Antibody Fv designs against an Acidobacteriota helix-turn-helix protein

The target was a DNA-binding helix-turn-helix (HTH) domain-containing protein from Acidobacteriota. Its binding site was largely helical and mixed charged side chains with small hydrophobic patches and an exposed loop.

Target sequence: MKEQSLNGRMGALVDELVHRGLTLEQARREFERQFIVASLRSNDGNVGRSAKSLGIHRNTLRNKVANLGIETEDYAARRQRGVGQRRSRRASSASEA

Starting Fv: VH: QVQLQESGPGLVKPSETLSLTCTVSGFSISSRFYHWVRQAPGKGLEWLGVIEPNGNTNYNTPFTSRLTISVDTSKNQFSLKLSSVTAADTAVYYCARGGTSGFRHWGQGTLVTVSS VL: EIVLTQSPDFQSVTPKEKVTITCRASQSLLSGLHWYQQKPDQSPKLLIKHGSELQSGIPSRFSGSGSGTDFTLTINSLEAEDAATYYCQQTEQYPHTFGQGTKLEIK

Folding the sequences together gives this model.
């Protein structure tokens, strides 16, 4: 049984995108969107932590989020459920609008 | 919570300019994509155009000569002007916010009738 | 311009049945396909984004599938409140376009 490397899997994906006639700009935009979304999920929607994980400045990430139409609140783990807002999750609430 | 509300005249005479405003509350207008979409009575949804965070616009092909979308950031509003209207422009007009992930936020819609 | 063709245009269905609505795109889409529900005299409501991602607050009987040019909205066990018109939308490129709509009525 052969393990597929990350490089091998990416190559197979790219071959399929090209075969379907997708443009480079379509692929670039979608890859960027998914990469940013994955980082936001891992960081509970916190833009500052997500930017650090992505290796970019938070203002750069904020601009990318806006241009890609990403709603960061979709990835927040915290929802108002009464008590939890007051102490345990305050720092993880994204207050950067 | 983000809310959008259309306002403007409900009756416009043929050959005149249809002018609508969308007021955005709960979020800064300059940081997202905002759209106008219309729906003629009994018909489907028709995308008119967008204003982007950078101030650029993109208009659906049939409207490029008649449509202007603009933003007033001090009032947190964006607007639609559609010139030289005819009865075919009678529709419910919606403003919406969204991007490549679809349009999650919509105004309630306002009916504009083009009639003598 | 990407044309979206929905099928059927109209369907009369019995409660509890499974309903399938299709959307065919004239060009391949990567992730920019979304589904909306519109009830009479209401604004459209986003149901599913990116082909299959169910929006918060939407009942789990709704699901989306498909890729490339062929997409499907499924309602498992139709309920009376699901009587509405359904639209697919592409945001892959400008101009953004909608399908012509599928009207569902309850028998």
């Amino acid at each position: 049984m052969k393990e597929q490397s990350l490089n091998g899997r990416m190559g197979a994906l790219v071959d399929e995108l090209v075969h379907r006639g997708l443009t480079l700009e379509q692929a670039r935009r979608e890859f960027e969107r998914q990469f940013i979304v994955a980082s936001l999920r891992s960081n509970d929607g916190n833009v500052g932590r997500s930017a650090k994980s992505l290796g970019i400045h938070r203002n750069t990430l904020r601009n990318k989020v806006a241009n890609l139409g990403i709603e960061t609140e979709d990835y927040a783990a915290r929802r108002q459920r009464g008590v939890g807002q007051r102490r345990s999750r305050r720092a993880s609430s994204a207050s950067e609008a | 919570q983000v809310q959008l509300q259309e306002s403007g005249p409900g009756l416009v005479k043929p050959s005149e300019t249809l002018s609508l405003t969308c007021t955005v509350s709960g979020f800064s207008i300059s940081s997202r994509f905002y759209h106008w979409v219309r729906q003629a009575p009994g018909k489907g949804l028709e995308w008119l155009g967008v204003i982007e965070p950078n101030g650029n616009t993109n208009y659906n092909t049939p409207f490029t000569s008649r449509l202007t979308i603009s933003v007033d950031t001090s009032k947190n509003q964006f607007s639609l002007k559609l010139s030289s209207v005819t009865a075919a422009d009678t529709a419910v007009y919606y403003c919406a916010r969204g991007g490549t992930s679809g349009f999650r936020h919509w105004g309630q819609g306002t009916l504009v009738t083009v009639s003598s | 311009e990407i044309v979206l063709t929905q099928s059927p245009d109209f369907q009369s269905v019995t409660p509890k049945e499974k309903v399938t609505i299709t959307c065919r795109a004239s060009q391949s889409l990567l992730s920019g396909l979304h589904w909306y529900q519109q009830k009479p005299d209401q604004s459209p409501k986003l149901l599913i984004k990116h082909g299959s991602e169910l929006q918060s607050g939407i009942p789990s009987r709704f699901s989306g599938s498909g890729s490339g040019t062929d997409f499907t909205l499924t309602i498992n066990s139709l309920e009376a409140e699901d009587a509405a018109t359904y639209y697919c939308q592409q945001t892959e490129q400008y101009p953004h376009t909608f399908g012509q709509g599928t009207k569902l009525e309850i028998k």

All structures and outcomes below were computed predictions rather than measurements. Binder residues are marked HC (heavy chain) or LC (light chain) and numbered sequentially along each chain; unmarked residues belong to the target.

Initially, HC Arg32, HC Arg97, HC Arg104 and LC Lys49 formed salt bridges with the acidic cluster of Glu71, Glu73 and Asp74. HC Phe33 and HC Pro53 rested against Ala66, and HC Thr100 hydrogen-bonded to the Leu68 backbone. LC Leu30 lay against Leu22 and Glu30, while LC Ser31, LC His50 and LC Glu92 hydrogen-bonded to Glu30, Arg33 and Gln26, respectively. Each design was made from, and compared with, the best so far, termed the working design.

1. Swapping in HC T100Q and LC E53A left predicted binding about the same. HC Gln100 traded the Leu68 backbone bond for hydrogen bonds to Arg29 and Glu30 and packing against Arg33, possibly an even exchange. LC Ala53 lost only a marginal contact with Arg41. Neither mutation was kept.

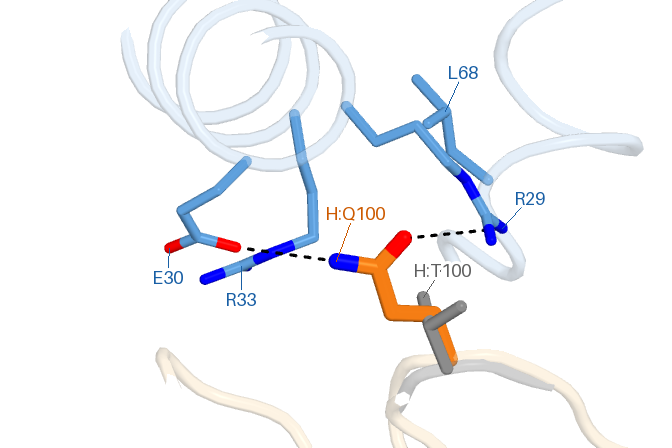
HC T100Q with Arg29, Glu30, Arg33 and Leu68, showing the old side chain in gray, the new in orange and target residues in blue. Here and below, any dashes link polar atoms that lie close in one sampled model; some don't hold up in repeat predictions, and the text doesn't count them.

2. With HC R97F and LC T91S, the binder was expected to bind about as tightly. The phenylalanine gave up salt bridges to Glu71 and Glu73, suggesting that these contributed little net benefit. LC position 91 made no stable contact either way, and LC Glu92 stopped packing against Gln26. The working design was unchanged.

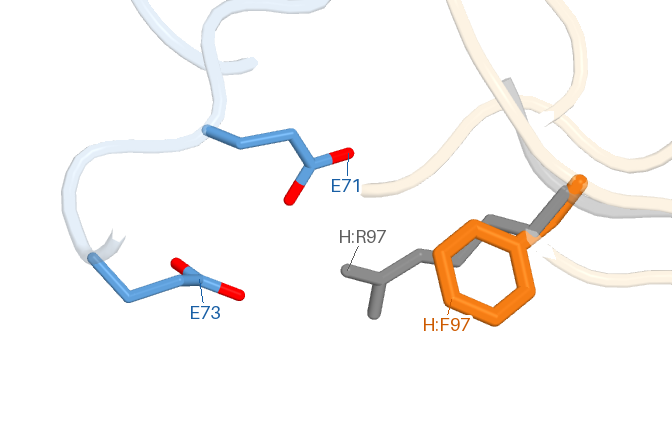
HC R97F with Glu71 and Glu73.

3. Engineering in HC R97T and LC S31V gave a far looser predicted partner, which was discarded. The complex could not be modelled reliably. Because HC Arg97 had been replaceable in design 2, suspicion fell on LC Val31, which lacked a hydroxyl for Glu30, although the threonine could also have contributed.

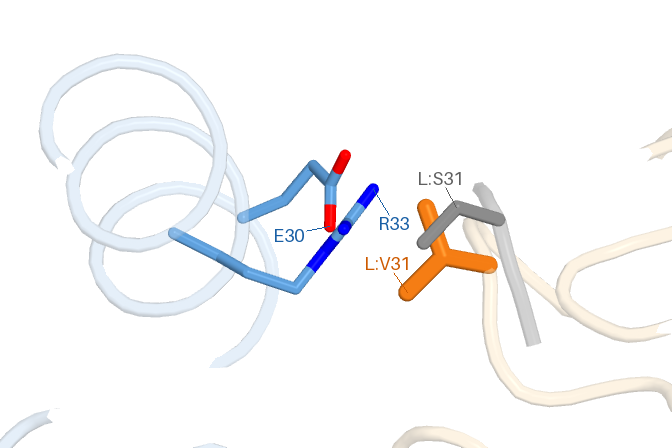
LC S31V with Glu30 and Arg33.

4. The computed interface for HC S31L with LC S31F was far worse than that of the working design, and both were rejected. Again, no dependable binding orientation emerged. HC Ser31 had only grazed Ala66, so replacing the small LC hydrogen-bond donor beside Glu30 with a bulky ring seemed the likelier cause.

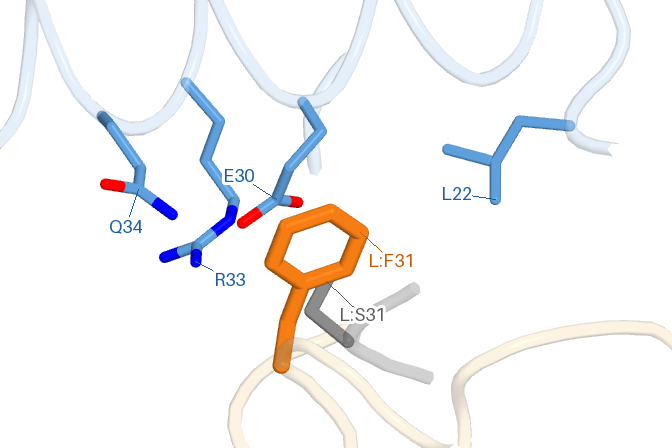
LC S31F with Leu22, Glu30, Arg33 and Gln34.

5. Per the model, HC P53I with HC T100D probably boosted affinity, and this became the working design. HC Ile53 preserved the packing against Ala66. HC Asp100 replaced the Leu68 backbone bond with packing there and formed a salt bridge to Arg29. That charge pairing plausibly helped outweigh the lost bridge between HC Arg32 and Glu71.

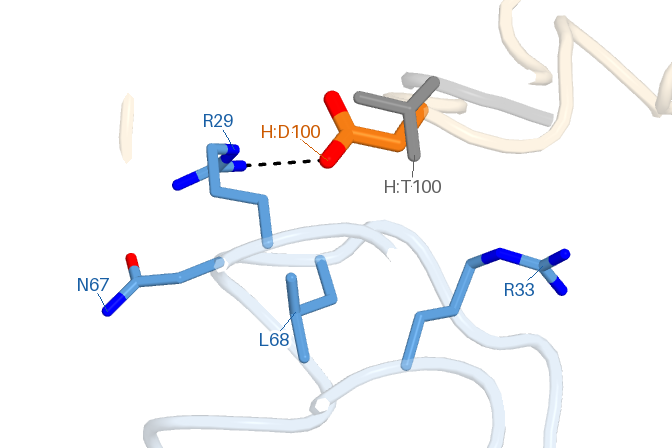
HC T100D with Arg29, Arg33, Asn67 and Leu68.

6. In the computational screen, HC G99H with LC E92T was predicted to weaken binding and was dropped. HC His99 merely brushed Arg29, as the glycine had Gly69. The shorter LC Thr92 lost the hydrogen bond and packing with Gln26, the binder shifted, and the LC Ser28 backbone also released Gln26. A poorer hold on that glutamine may have been responsible.

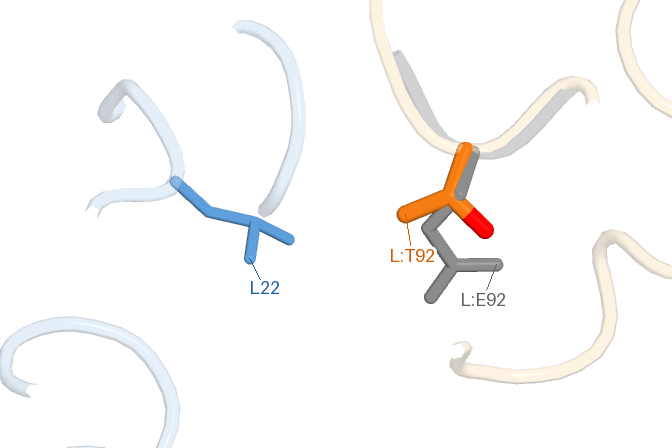
LC E92T with Leu22, the old binder laid onto the new pose.

7. Swapping in HC I53Y and HC S101Y left a weaker predicted binder, which was set aside. HC Tyr53 lost contact with Ala66, and HC Tyr101 lay against Gly69 instead of hydrogen-bonding to its backbone. The rings may have been too large here, and a new bridge from HC Arg104 to Glu71 did not compensate.

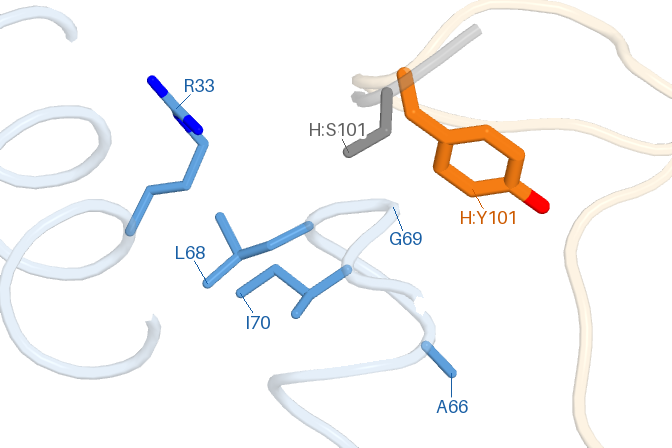
HC S101Y with Arg33, Ala66, Leu68, Gly69 and Ile70.

8. With HC G99S and LC E92Q, the binder was expected to bind more tightly, and both were carried forward. HC Ser99 added a hydrogen bond to the Gly69 backbone, while LC Gln92 retained packing, but no hydrogen bond, with Gln26. The binder shifted, bringing LC Ser28 against Arg20, LC Leu30 against Leu17 and HC Arg104 into a bridge with Glu73. These gains apparently outweighed the lost contacts of HC Phe33 with Ala66 and LC Ser28 with Gln26.

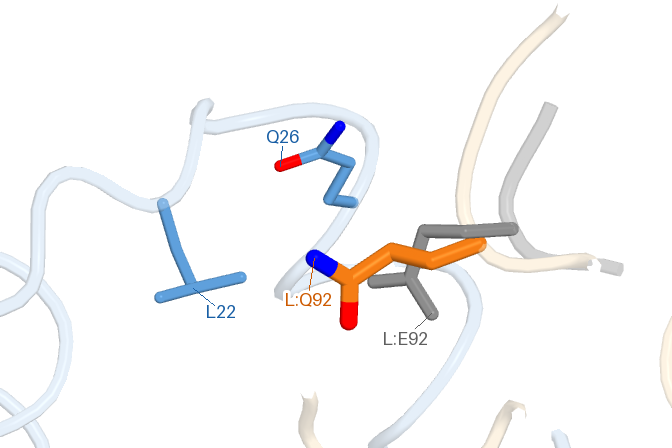
LC E92Q with Leu22 and Gln26.

9. Engineering in HC Y34L and LC S28W gave a tighter predicted partner, which became the working design. LC Ser28 had hydrogen-bonded and packed with Arg20, whereas the broad indole covered Leu17, Arg20 and Leu22, plausibly burying more nonpolar surface. HC position 34 made no stable contact before or after, but could have acted indirectly. HC Ser99 gained a Leu68 backbone bond, HC Asp100 left Leu68, and LC Glu53 lost a bridge to Arg41.

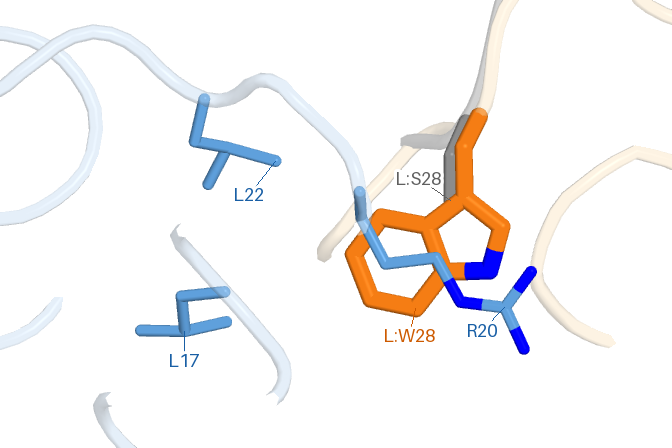
LC S28W with Leu17, Arg20 and Leu22.

10. The computed interface for LC W28D with LC H50D was far worse, and neither was retained. No reliable complex was obtained. Aspartate probably suited the leucine patch poorly, and the second mutation removed a histidine that had both packed and hydrogen-bonded with Arg33. Nearby arginines were evidently insufficient to favor this acidic pair.

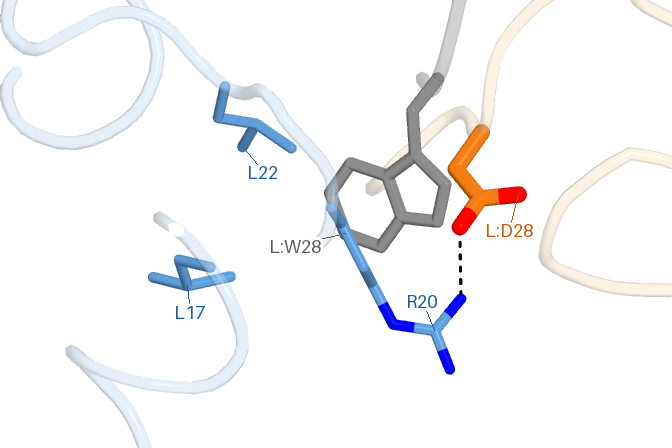
LC W28D with Leu17, Arg20 and Leu22.

11. Per the model, HC S99V with HC H105N probably lowered affinity, so the working design stood. Lacking a hydroxyl, valine lost the backbone bonds to Leu68 and Gly69. This seemed more consequential than losing the glancing contact between HC His105 and Glu71.

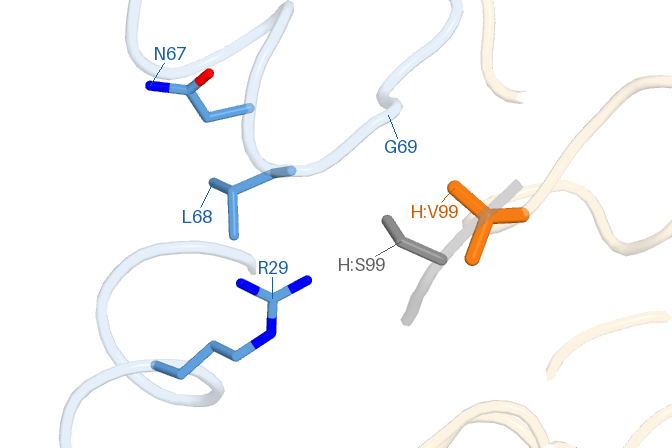
HC S99V with Arg29, Asn67, Leu68 and Gly69.

12. In the screen, HC S99G with HC D100S was predicted to weaken binding and was rejected. Both HC Ser99 hydrogen bonds and the Arg29 salt bridge disappeared, and LC Trp28 slipped off Leu17. A main-chain bond between HC Ser100 and Leu68 and renewed HC Phe33 packing against Ala66 appeared to be inadequate replacements.

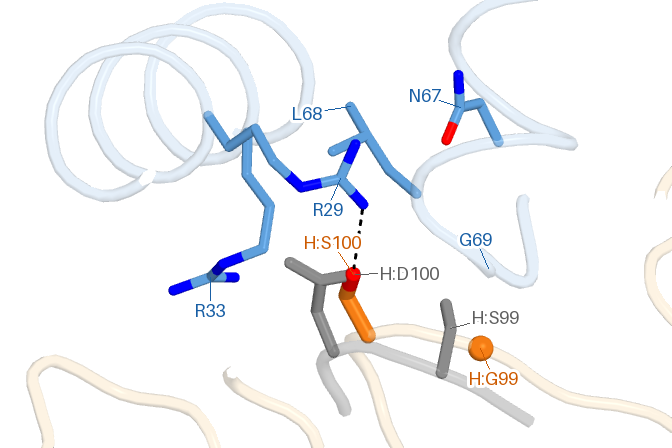
HC D100S and HC S99G with Arg29, Arg33, Asn67, Leu68 and Gly69.

13. Swapping in HC R104W and HC H105A left a far weaker predicted binder, which was discarded. HC Trp104 packed and hydrogen-bonded with Glu71 but lost the Asp74 salt bridge, suggesting that positive charge mattered here. HC Ala105 gave up a faint Glu71 contact. Elsewhere, HC Ser99 released Leu68 and LC Trp28 left Leu17, although HC Asp100 regained Leu68 packing.

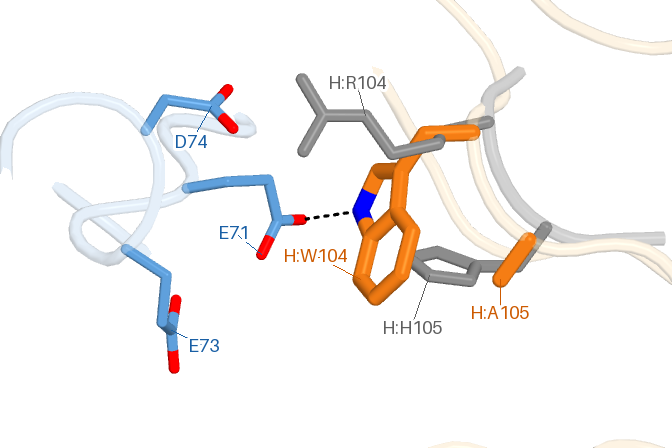
HC R104W and HC H105A with Glu71, Glu73 and Asp74.

14. With HC I53S and LC Q93D, the binder was expected to bind less tightly, and neither was kept. The small, polar serine lost the Ala66 packing, a plausible cause, while LC position 93 stayed at the fringe of Gln26. HC Ser99 switched from Leu68 and Gly69 to the Asn67 backbone, and LC Trp28 left Leu17. Added contacts, including LC Ser31 with Arg33, did not compensate.

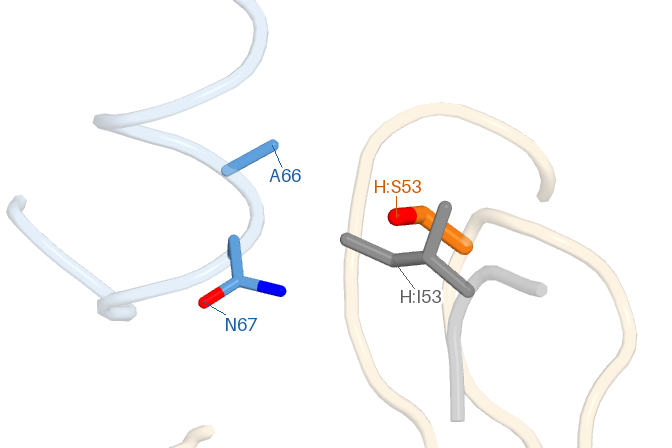
HC I53S with Ala66 and Asn67.

15. Engineering in HC I29V and HC D100S gave a looser predicted partner, which was dropped. Neither residue at HC position 29 engaged the target stably. HC Ser100 exchanged the Arg29 bridge for a Leu68 backbone bond, and HC Ser99 again moved to Asn67. Together with design 12, this suggested that the aspartate's charge was valuable.

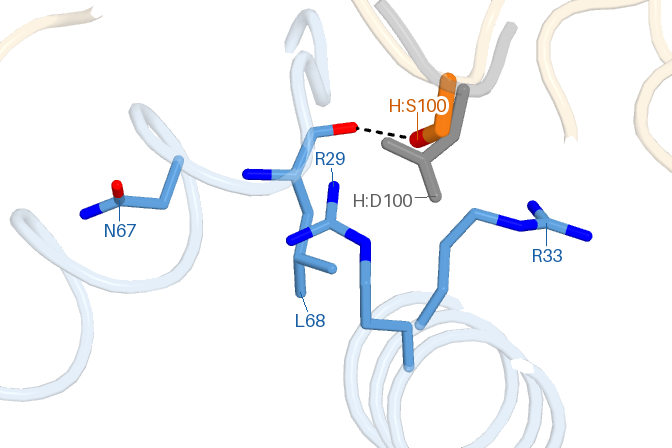
HC D100S with Arg29, Arg33, Asn67 and Leu68.

16. The computed interface for HC S31K with LC E53Q was likely worse, so the working design remained. HC Lys31 only skimmed Ala66, as the serine had, and LC Gln53 lost a slight contact with Arg41. These contacts did not clearly explain the decline.

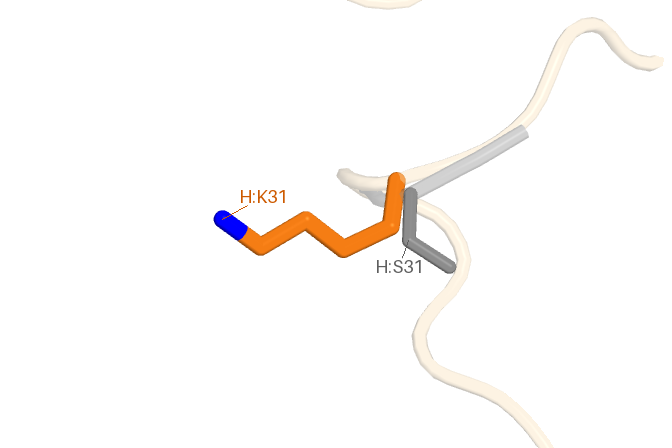
HC S31K, with no target residue close enough to be drawn.

17. Per the model, HC I53L with LC L30I probably left affinity about the same, and neither was adopted. HC Leu53 kept Ala66 and reached Asn67, while LC Ile30 preserved packing with Leu17, Leu22 and Glu30. Both sites seemed to tolerate similar aliphatic residues. New HC Asp100 packing against Arg29 and an LC Glu53 bridge to Arg41 brought no evident benefit.

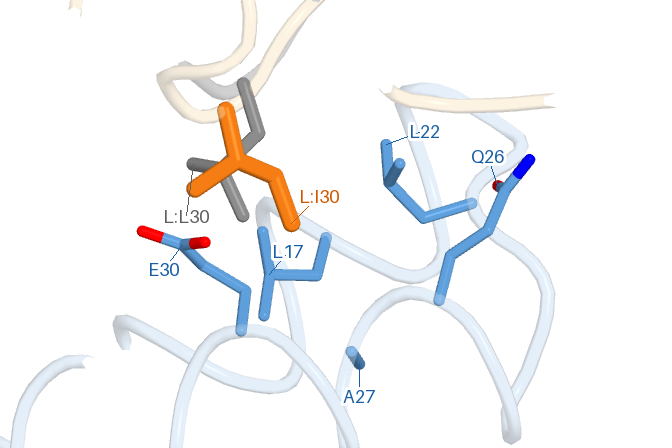
LC L30I with Leu17, Leu22, Gln26, Ala27 and Glu30.

18. In the screen, HC R32Y with LC W28S was predicted to weaken binding greatly and was rejected. HC Tyr32 still lay against Ala66 but lost the Ile70 backbone bond, and LC Ser28 reached only Arg20, leaving both leucines. Either loss could have mattered, and extra contacts from HC residues 99–101 to Asn67, Leu68 and Gly69 did not offset them.

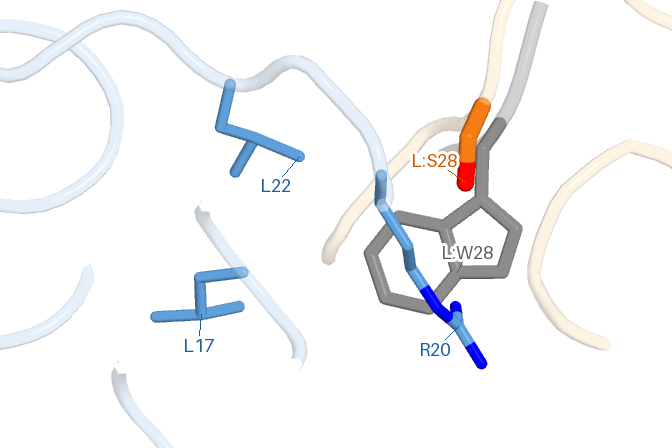
LC W28S with Leu17, Arg20 and Leu22.

Design 9 was the best overall, with a confidently modelled interface and far better predicted binding than the starting Fv. It carried HC Y34L, P53I, G99S and T100D, together with LC S28W and E92Q.

Final Fv: VH: QVQLQESGPGLVKPSETLSLTCTVSGFSISSRFLHWVRQAPGKGLEWLGVIEINGNTNYNTPFTSRLTISVDTSKNQFSLKLSSVTAADTAVYYCARGSDSGFRHWGQGTLVTVSS VL: EIVLTQSPDFQSVTPKEKVTITCRASQWLLSGLHWYQQKPDQSPKLLIKHGSELQSGIPSRFSGSGSGTDFTLTINSLEAEDAATYYCQQTQQYPHTFGQGTKLEIK

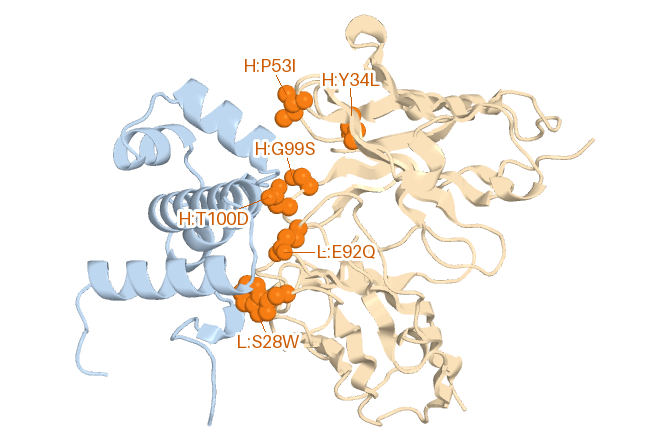
The whole final complex, with the target in pale blue, the binder in pale orange and side chains that differ from the start as orange spheres.

Because mutations came in pairs, preferences at single positions remained inferences. On the light chain, the predictions favored a large aromatic at LC 28 and leucine or isoleucine at LC 30 to cover Leu17 and Leu22. Beside these, they favored a small hydrogen-bond donor at LC 31 for Glu30, histidine at LC 50 for Arg33 and glutamine at LC 92 against Gln26.

On the heavy chain, they favored a medium aliphatic residue at HC 53 against Ala66, serine at HC 99 for the Leu68 and Gly69 backbone, aspartate at HC 100 for Arg29, and arginine at HC 104, which shared Asp74 with LC Lys49. HC Arg32 appeared worth keeping for its Ile70 bond, whereas HC Arg97 tolerated phenylalanine. The predictions disfavored designs with hydrophobic residues at LC 31, small or acidic residues at LC 28, tyrosines at HC 53 and HC 101, or no charge at HC 100 or HC 104.